# Nineteen Residues of Helix and a Greasy Groove: Designing a Binder for Calmodulin

The target is calmodulin from Eimeriidae, a member of a family of calcium sensors known for gripping helical segments of partner proteins. The binder is a 69-residue, three-helix minibinder. No structure or change in binding here was measured; all of them are computed.

Each mutant below carries one or more substitutions and is compared with the parent, meaning the best design so far. A mutant predicted to beat the parent replaces it.

Target sequence: MATESSIASAFAAAAKGQSSFPVGQLATAARAAGASPSLAEVKRFGDKCGASVGAAAFKEFCMQTSHKDSEEDLLALFEAMDLQLTGKVKKKDIKKCLLTFGEPLTQQEADAVLDELFPEEEDIPYQVFIQKLLL

Starting binder: MLSPDQRARIRRELREAAEMLHEIILAGYYGVPPSPRLRRFMAEVGVETREELIAYVDEFFREFDEGAQ

Here is the predicted structure of the unmutated complex.
Amino acid sequence: MATESSIASAFAAAAKGQSSFPVGQLATAARAAGASPSLAEVKRFGDKCGASVGAAAFKEFCMQTSHKDSEEDLLALFEAMDLQLTGKVKKKDIKKCLLTFGEPLTQQEADAVLDELFPEEEDIPYQVFIQKLLL
Amino acid sequence: MLSPDQRARIRRELREAAEMLHEIILAGYYGVPPSPRLRRFMAEVGVETREELIAYVDEFFREFDEGAQ
């Protein structure tokens, strides 16, 4: 979730001492701040900003997109992994995704998350997992 | 019990995984030009060609269900 502190830090990193940064970096900077913008949101807001993004506009965008944790997007990931539509995905496969993409978790972090939530399960009921993440 | 910040981080990383896997499939199987994000990932893992990207995707998904191939 984006906070005023994380927004300020992400802006400073993207702007590199200037008062703005190029609009093409909006999605990356917002994700660094902890927001979760969709591609459509990035395009729509970027079109309004023009060539560059200032601190106030960046804060507004991050606040508008920090609460967009789409259950549908998370469900789509798991359904793509669950070809037999069992409602479950192997714990190891969730860990593999967390270890591979984005800003990956460490092995210790991925183990801690999944083993804390599902200490006995090797097959994870992913709708339950999503609900625990949305709390 | 996970904190709100930990939950937000995990949701973000799962979303990133979903988006990257989708981009990989589009670039590999459907020939969509790779985004800058995908090109960075490809360089990081040593994938230069579409054929190599397809092989990467096949290997990645092979481990999800070895009996389903």

## 1. E13D, R15E, E63R and F64L

Problem: This target mixes acidic and basic patches, so a charge that suits one spot can be wrong a few residues away. What happens when E13D and R15E on binder helix 1 meet E63R and F64L on helix 3?

Solution: The mutant is predicted to bind more weakly, and the parent stays. The side chain of E13 H-bonds to the backbone of target E103 and touches L105; D13 keeps the H-bond but touches F101 instead. R15 has only faint contacts, while E15 H-bonds to target S70. E63 forms a salt bridge with target K96, whereas R63 sets positive beside positive, a likely cost. L64 keeps F64's contact with D93 but loses M81. With four substitutions together, the blame can't be divided.

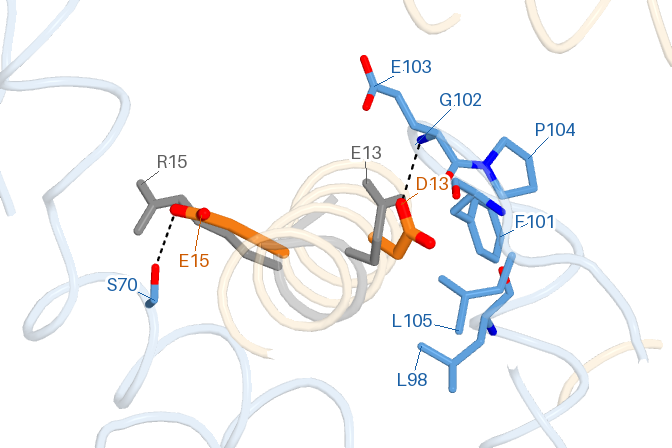
E13D and R15E near target S70, F101, E103 and L105, with the old side chains gray, the new ones orange and the target's residues blue. Throughout, dashed lines are the polar contacts of just the one model drawn; the text counts only contacts that most of the models share.

## 2. L14V and A18G

Problem: The middle of helix 1 faces an oily stretch of target that includes L74, L77 and F78. How much side chain does it need there, if L14V and A18G both trim it?

Solution: Predicted binding is stronger, so both substitutions enter the parent. L14 touches target L74, L77, F78 and L98; V14 gives up only L77. A18 rests against L77, and G18 scarcely meets it. Nearby, binder A17 picks up L77 and R15 reaches D73. Perhaps smaller side chains crowd this patch less, though the pair was tested only as a pair.

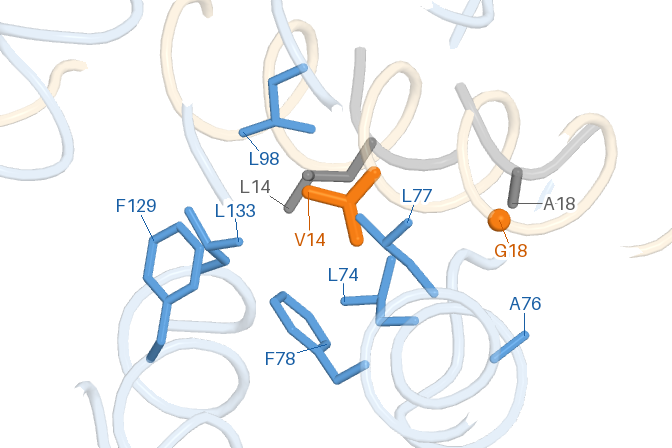
L14V and A18G beside target L74, L77, F78 and L98.

## 3. E13D, A17L, H22Y and F60Y

Problem: Target F101 is a large aromatic surface that several binder residues share. Can it be served better by E13D, A17L and H22Y on helix 1 with F60Y on helix 3?

Solution: This mutant comes out behind in the prediction and is dropped. D13 again keeps the H-bond to the backbone of target E103 but loses contact with E103 and L105. L17 swaps A17's contact with L77 for M81 and C97. H22's side chain H-bonds to the backbone of A76; Y22 has no steady contact. Y60 gains an H-bond to T100 but leaves C97 and F101. The whole pose also shifts, and binder R11 loses its salt bridge with target D69, so no single substitution can be blamed.

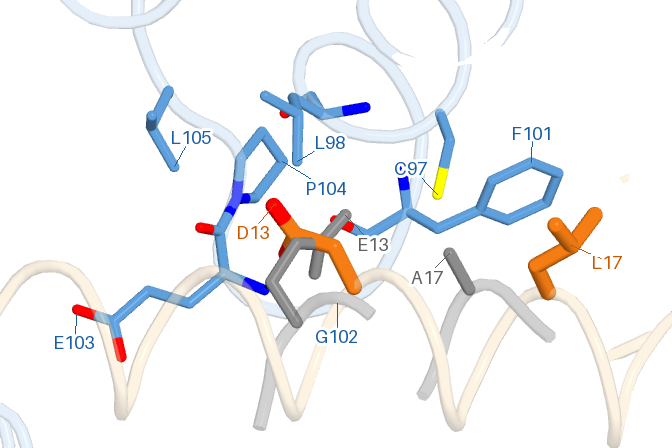
E13D and A17L near target C97, L98, F101, E103 and L105.

## 4. D5E and R11M

Problem: Target D69 carries a negative charge right beside oily L74 and L133. Which matters more to helix 1, charge or grease, when R11M is made along with D5E?

Solution: The pair is predicted to weaken binding, and the parent is kept. R11 forms a salt bridge with D69, H-bonds through its side chain to the backbone of L133, and touches L74, L133 and L134. M11 still touches D69, L133 and L134, but both polar links are gone. D5 touches target R31, while E5 has no steady contact. The likeliest reason is that uncharged methionine can't answer D69, though D5E may contribute.

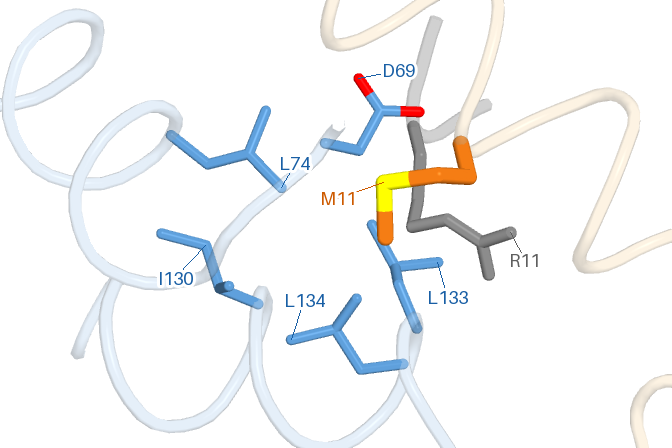
R11M near target D69, L74, L133 and L134.

## 5. H22N and F64S

Problem: Binder helix 3 ends near target D93, K96 and C97, a mix of charged and oily groups. Does a big aromatic belong there, or something small and polar, as in F64S, here paired with H22N on helix 1?

Solution: The mutant is predicted to bind more tightly and becomes the parent. F64 touches M81, D93, K96 and C97; S64 replaces all that with an H-bond to D93. N22 keeps H22's side-chain H-bond to the backbone of target A76. Elsewhere, binder L21 reaches L77 and F61 reaches M81. Serine's polarity may suit D93, but so large a loss of contact leaves the gain only partly explained.

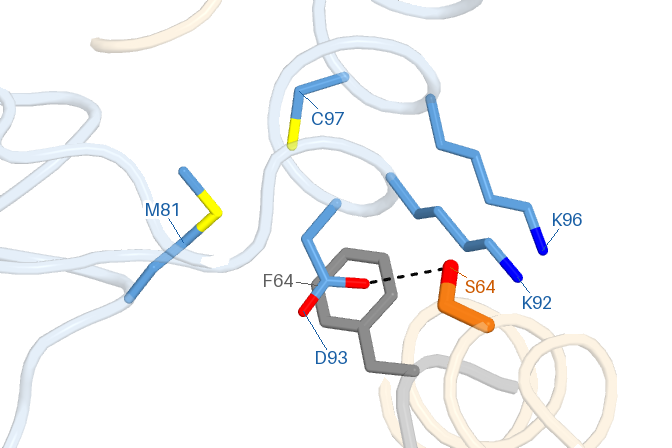
F64S near target M81, K92, D93, K96 and C97.

## 6. I10L and M42R

Problem: Helix 1 places residue 10 over an oily pocket lined by target V113 and L133. Does leucine's different shape fill it better than isoleucine's, when I10L comes with M42R on helix 2?

Solution: Predicted binding is weaker, and neither substitution is carried forward. Yet L10 keeps I10's contacts with V113 and L133 and adds L98 and F129. Residue 42 has no steady target contact as methionine or as arginine. Binder E13 loses L98 and now sits close to the like charge of target E103. The contacts don't clearly explain the result.

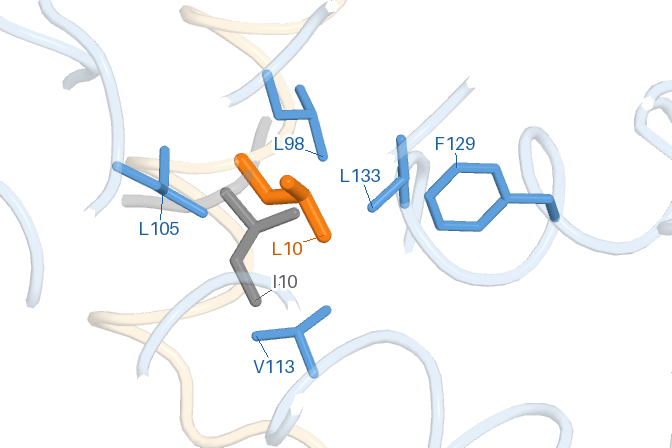
I10L among target L98, V113, F129 and L133.

## 7. I10L, E23D, F60R and S64L

Problem: The same oily pocket can be approached again in different company. What does I10L do alongside E23D on helix 1 and F60R and S64L on helix 3?

Solution: This mutant comes out ahead in the prediction, and all four substitutions join the parent. L10 again adds L98 and F129 to V113 and L133. F60 touches K96, C97, T100 and F101; R60 touches only T100, but its side chain H-bonds to the backbone of L99. L64 trades S64's H-bond to D93 for contact with K96 and L99. Residue 23 touches nothing steadily either way. Better filling of the oily pocket may help, but the mutant doesn't isolate it.

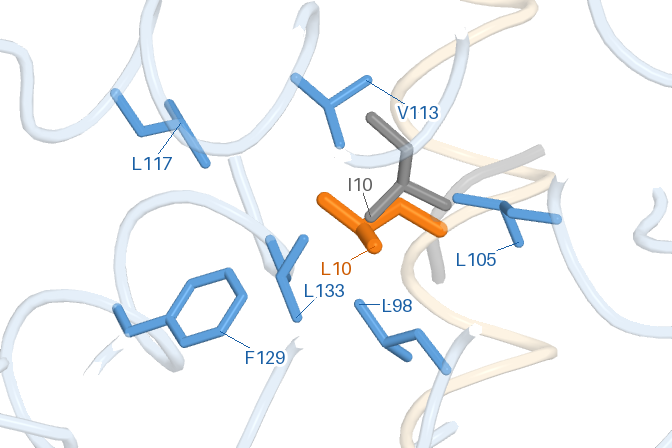
I10L among target L98, V113, F129 and L133, in the company of E23D, F60R and S64L.

## 8. Q6I, L10I, E16Y and I25Y

Problem: Helix 1 meets grease at one end and the F101 to L105 loop farther along. Would more oily and aromatic bulk help, through Q6I, L10I, E16Y and I25Y?

Solution: The four together are predicted to weaken binding, so the parent holds. I10 loses target L98 and F129 while regaining L105. I6 has a fainter hold on V113 than Q6. Y16 rests on F101 and G102, where E16 has only light contact with G102 and E103, and Y25 gains an H-bond to the backbone of A80. Those gains don't compensate in the prediction, perhaps because the pocket around residue 10 is less well filled.

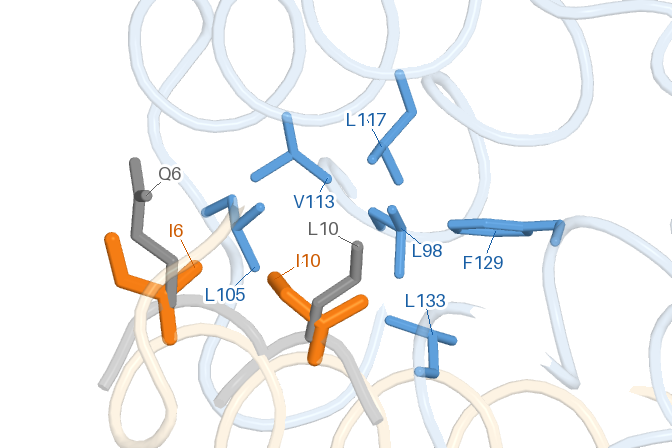
Q6I and L10I near target L98, L105, V113, F129 and L133.

## 9. E16R and V57M

Problem: Binder E16 is acidic and lies near acidic target E103. Does reversing its charge with E16R pay off, when V57M is made on helix 3?

Solution: Predicted binding is about the same, and the parent stays. R16 forms a salt bridge with E103 and rests on G102, as opposite charges would suggest. Residue 57 touches F101 as valine or methionine. Meanwhile Q6 loses V113, A17 loses C97, and R9 loses its side-chain H-bond to the backbone of P104. Those losses may offset the new salt bridge.

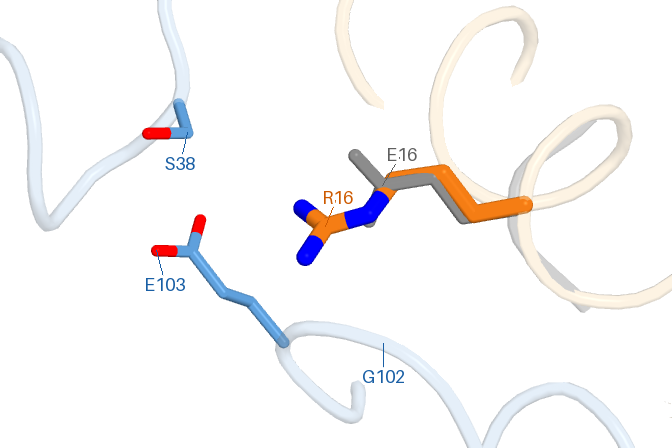
E16R near target S38, G102 and E103.

## 10. G18S and R60F

Problem: Residue 60 on helix 3 faces target T100 and F101, which could suit either a polar or an aromatic partner. What follows from R60F, made with G18S on helix 1?

Solution: The mutant is predicted to bind far more weakly and is set aside. F60 gains K96, C97 and F101 but gives up R60's side-chain H-bond to the backbone of L99. S18 H-bonds to the backbone of L77, where G18 has only faint contact. Farther off, R9 loses its H-bond to the backbone of P104 and R15 loses D73. Local contacts increase overall, so they don't account for so large a drop.

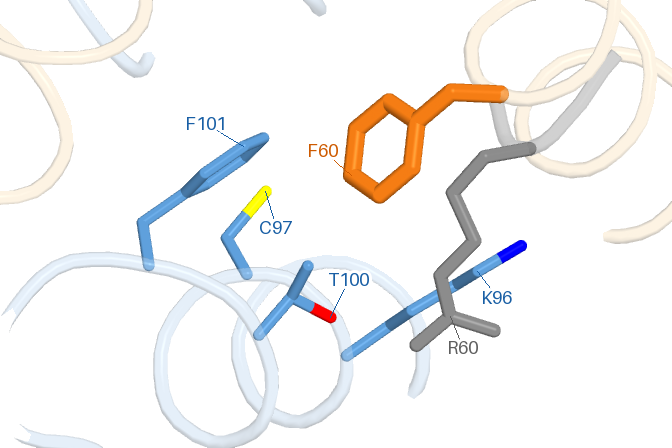
R60F near target K96, C97, T100 and F101, with the old binder laid onto the new pose.

## 11. R12Q and F61I

Problem: Target S36, P37 and S38 form a loop beside acidic E41. Does helix 1 need a full positive charge there, or will a neutral polar residue do, as in R12Q, here joined by F61I on helix 3?

Solution: Predicted binding is weaker, and the parent is unchanged. R12 has a salt bridge with E41, a side-chain H-bond to the backbone of S36, and contact with P37 and S38. Q12 keeps S36 and S38 and finds an H-bond to E103. F61 rests on K96, T100 and F101; I61 only grazes K96. Losing a charge and an aromatic both plausibly hurt, in shares the mutant can't settle.

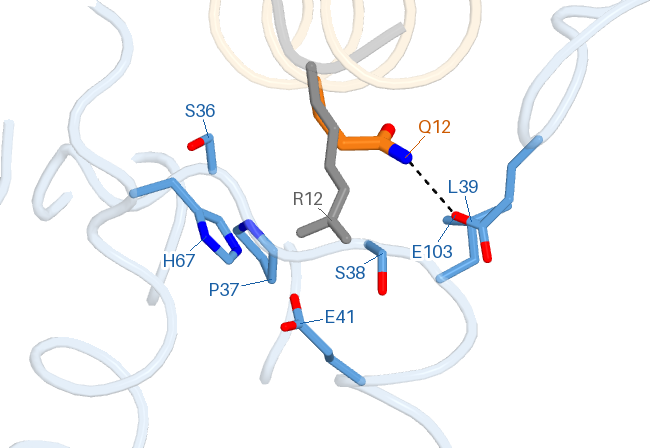
R12Q near target S36, P37, S38, E41 and E103.

## 12. R7K and V57I

Problem: The target's chain end, K132 to L135, offers backbone groups beside oily side chains. Can lysine replace arginine there, with R7K on helix 1 and V57I on helix 3?

Solution: The prediction shows little difference, so the parent remains. R7's side chain H-bonds to the backbone of K132 and touches L133 and L135. K7 instead H-bonds to the backbone of L135. I57 rests on F101 just as V57 does. Keeping a positive, H-bonding side chain at residue 7 may be enough.

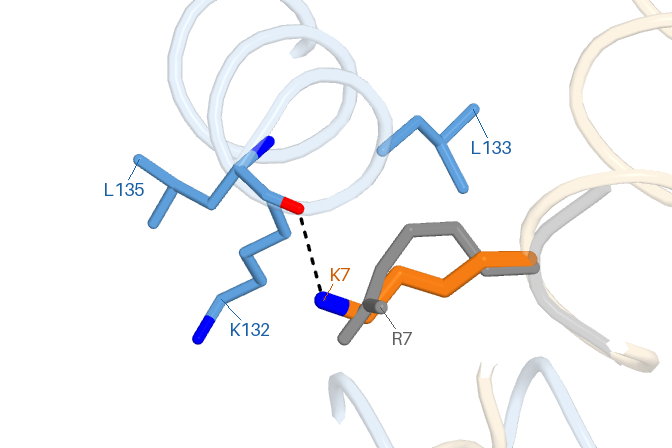
R7K near target K132, L133 and L135.

## 13. D5S, L10A, V14A and F61S

Problem: Oily pockets reward side chains that fill them. How much is lost, if anything, when D5S, L10A and V14A on helix 1 and F61S on helix 3 all shrink the binder?

Solution: This mutant falls far behind the parent in the prediction. A10 keeps V113 but loses L98, F129 and L133. V14 touches L74, F78 and L133, while A14 has only faint contacts. S61 swaps F61's contact with K96, T100 and F101 for an H-bond to K96. S5 loses D5's salt bridge with R31. Lost oily contact is the likely main cause, though the four aren't separated.

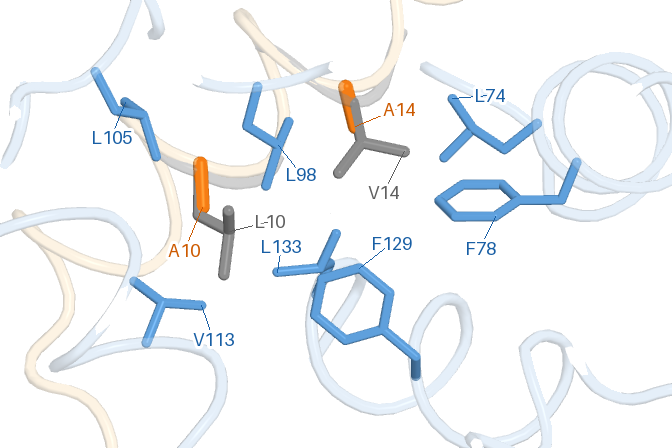
L10A and V14A near target L74, F78, L98, V113, F129 and L133.

## 14. R15K and M20I

Problem: Target D69 and D73 present two negative charges to helix 1, and F101 lies farther along. Is there anything to gain from the conservative changes R15K and M20I?

Solution: Predicted binding is stronger, and both substitutions are carried forward. K15 keeps R15's salt bridge with D69 and its contact with D73, and I20 keeps M20's contact with F101. Around them, A8 reaches S36 and R9 gains a side-chain H-bond to the backbone of E103, while R12 loses its salt bridge with E41. Since the substituted residues hold the same contacts, the source of the gain is unclear.

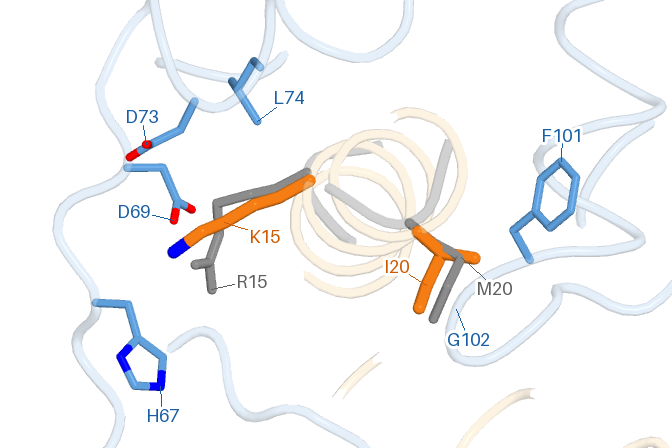
R15K and M20I near target D69, D73 and F101.

## 15. R60Q and D65Y

Problem: Target K96 is a positive charge within reach of helix 3. Can that helix do without its own charges there, given R60Q and D65Y?

Solution: The mutant is predicted to bind more weakly, leaving the parent in place. D65 forms a salt bridge with K96; Y65 has no steady contact. R60's side chain H-bonds to the backbone of L99 and touches T100, but Q60 only brushes K96 and T100. The lost negative charge opposite K96 is a likely factor, alongside the weaker hold at residue 60.

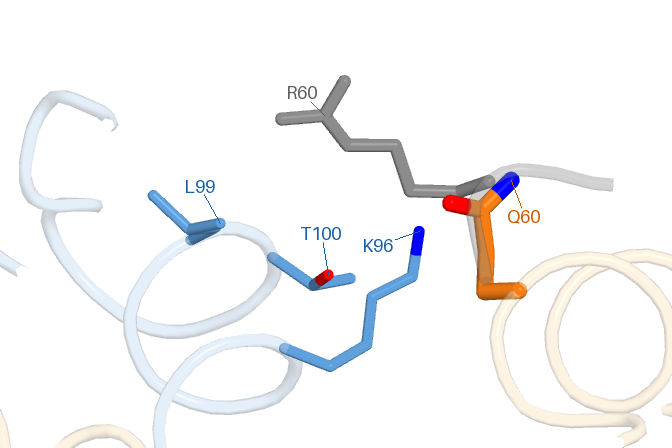
R60Q near target K96, L99 and T100.

## 16. E16R and N22A

Problem: E16 still sits beside like-charged target E103, and N22 lies near the exposed backbone of A76. What does E16R do when it arrives with N22A?

Solution: Predicted binding is much weaker, so the parent stands. R16 does form a salt bridge with E103 and touches S38. But A22 has no steady contact, where N22's side chain H-bonds to the backbone of A76. E16R in other company left the prediction about level, so the loss of N22's polar group is a reasonable suspect, not a proven one.

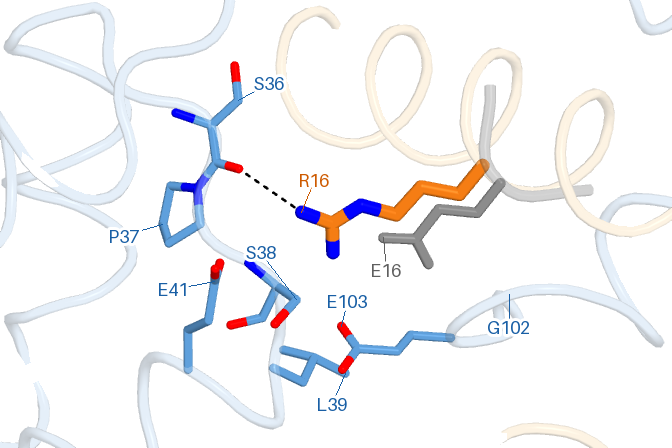
E16R near target S36, S38, G102 and E103.

## 17. Q6R and I25L

Problem: Target V113 is oily, but acidic E116 is close by. Might a longer, positive side chain serve residue 6 better, as in Q6R, made with I25L?

Solution: The pair comes out behind in the prediction and isn't kept. R6 touches V113 just as Q6 does and forms no salt bridge with E116. Residue 25 has the same faint contact with A80 either way. Elsewhere, R9 loses its salt bridge with E109 and R11 its side-chain H-bond to the backbone of H67. The substituted positions themselves don't explain the drop.

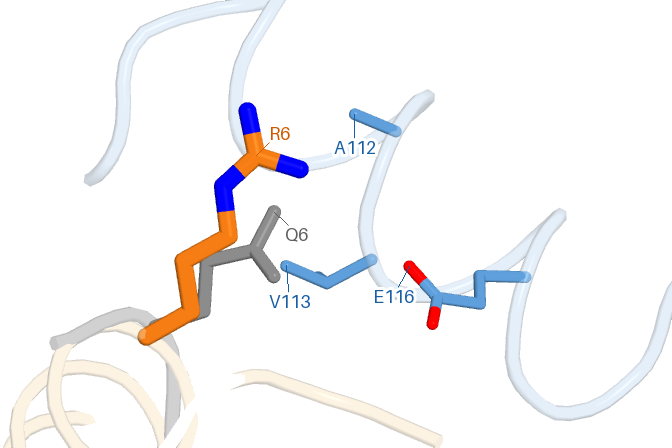
Q6R near target A112, V113 and E116.

## 18. L2H and D65S

Problem: The binder's first residues lie over target V113 and L117, while D65 faces K96 at the other end of the interface. Do L2H and D65S, one more polar and one uncharged, suit these sites?

Solution: Both together are predicted to weaken binding, and the parent is retained. L2 touches V113, E116 and L117; H2 keeps only V113. S65 H-bonds to K96 but lacks D65's salt bridge. D5 also loses its salt bridge with R31. Less oily contact at one end and less charge at the other both fit the result.

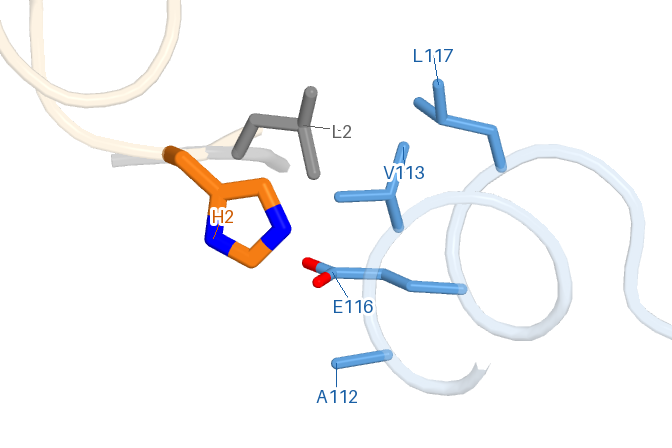
L2H near target V113, E116 and L117.

## 19. K15V, G18F, F41P and L64F

Problem: Much of this target is greasy, so is more grease always welcome? The test is K15V and G18F on helix 1, F41P on helix 2 and L64F on helix 3.

Solution: This mutant is predicted to bind far more weakly, and the parent survives. F18 gains L77, F78, M81, I94 and C97, and F64 adds K92 and K95 to K96 and L99. Against that, V15 loses K15's salt bridge with D69, and P41 loses F41's contact with F101. Binder R9 also loses its salt bridge with E109. Lost charge pairing may outweigh the added bulk, but four substitutions blur the cause.

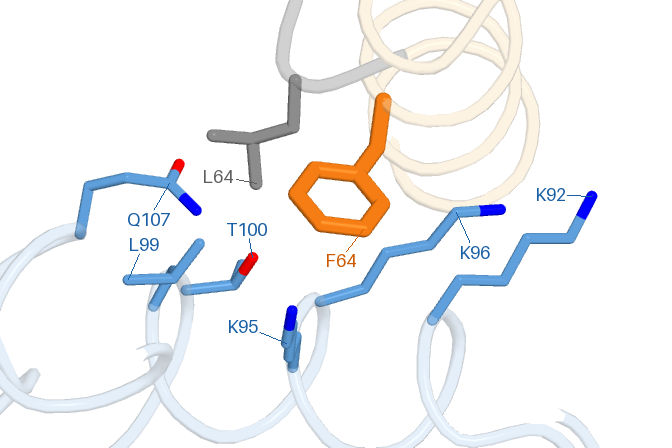
L64F near target K92, K95, K96 and L99.

## The best design

The parent after trial 14 is the overall best, and its predicted binding is far stronger than the starting design's. It carries I10L, L14V, R15K, A18G, M20I, H22N, E23D, F60R and F64L, the last reached by way of serine.

Final binder: MLSPDQRARLRREVKEAGEILNDIILAGYYGVPPSPRLRRFMAEVGVETREELIAYVDERFRELDEGAQ

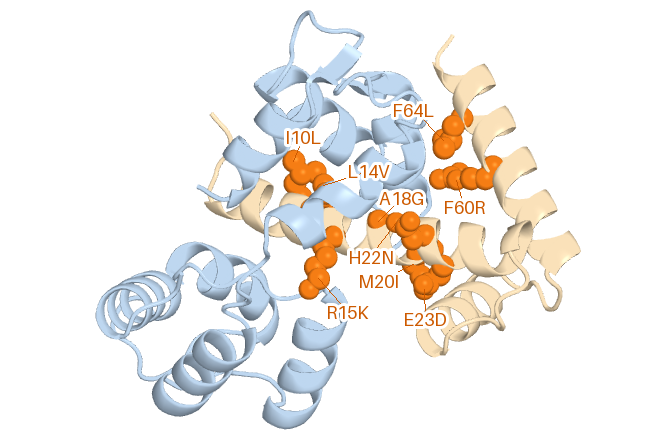
The whole final complex, with the target pale blue, the binder pale orange and the side chains that differ from the start shown as orange spheres.

## What this target wants from a binder

The predictions favor a helix 1 that is oily on the face meeting the groove and charged at its edges. Leucine at 10, reaching target L98, V113, F129 and L133, and valine at 14 look best, and shrinking both to alanine goes with a large loss. L2 seems to want to stay oily. Glycine at 18 is favored over serine or phenylalanine, though always in mixed company.

Around the groove, charge should match charge. R11 and K15 answer target D69, R12 holds the S36 to S38 loop, and D65 answers K96. Each mutant that removes one of these charges is predicted to be weaker. E13 does better than aspartate in both mutants tried, and N22 appears useful for its H-bond to the backbone of A76.

On helix 3, F61 should probably stay aromatic, and arginine at 60 is favored over phenylalanine or glutamine. Some positions are forgiving: lysine at 7 and methionine or isoleucine at 57 leave the prediction about level. Position 16 remains open, since arginine's salt bridge with E103 has brought no predicted gain.

What to avoid is losing charges that face D69 or K96, hollowing out the oily core, and adding bulk just to gain contacts. Most substitutions were tested in groups, so these are leanings rather than rules.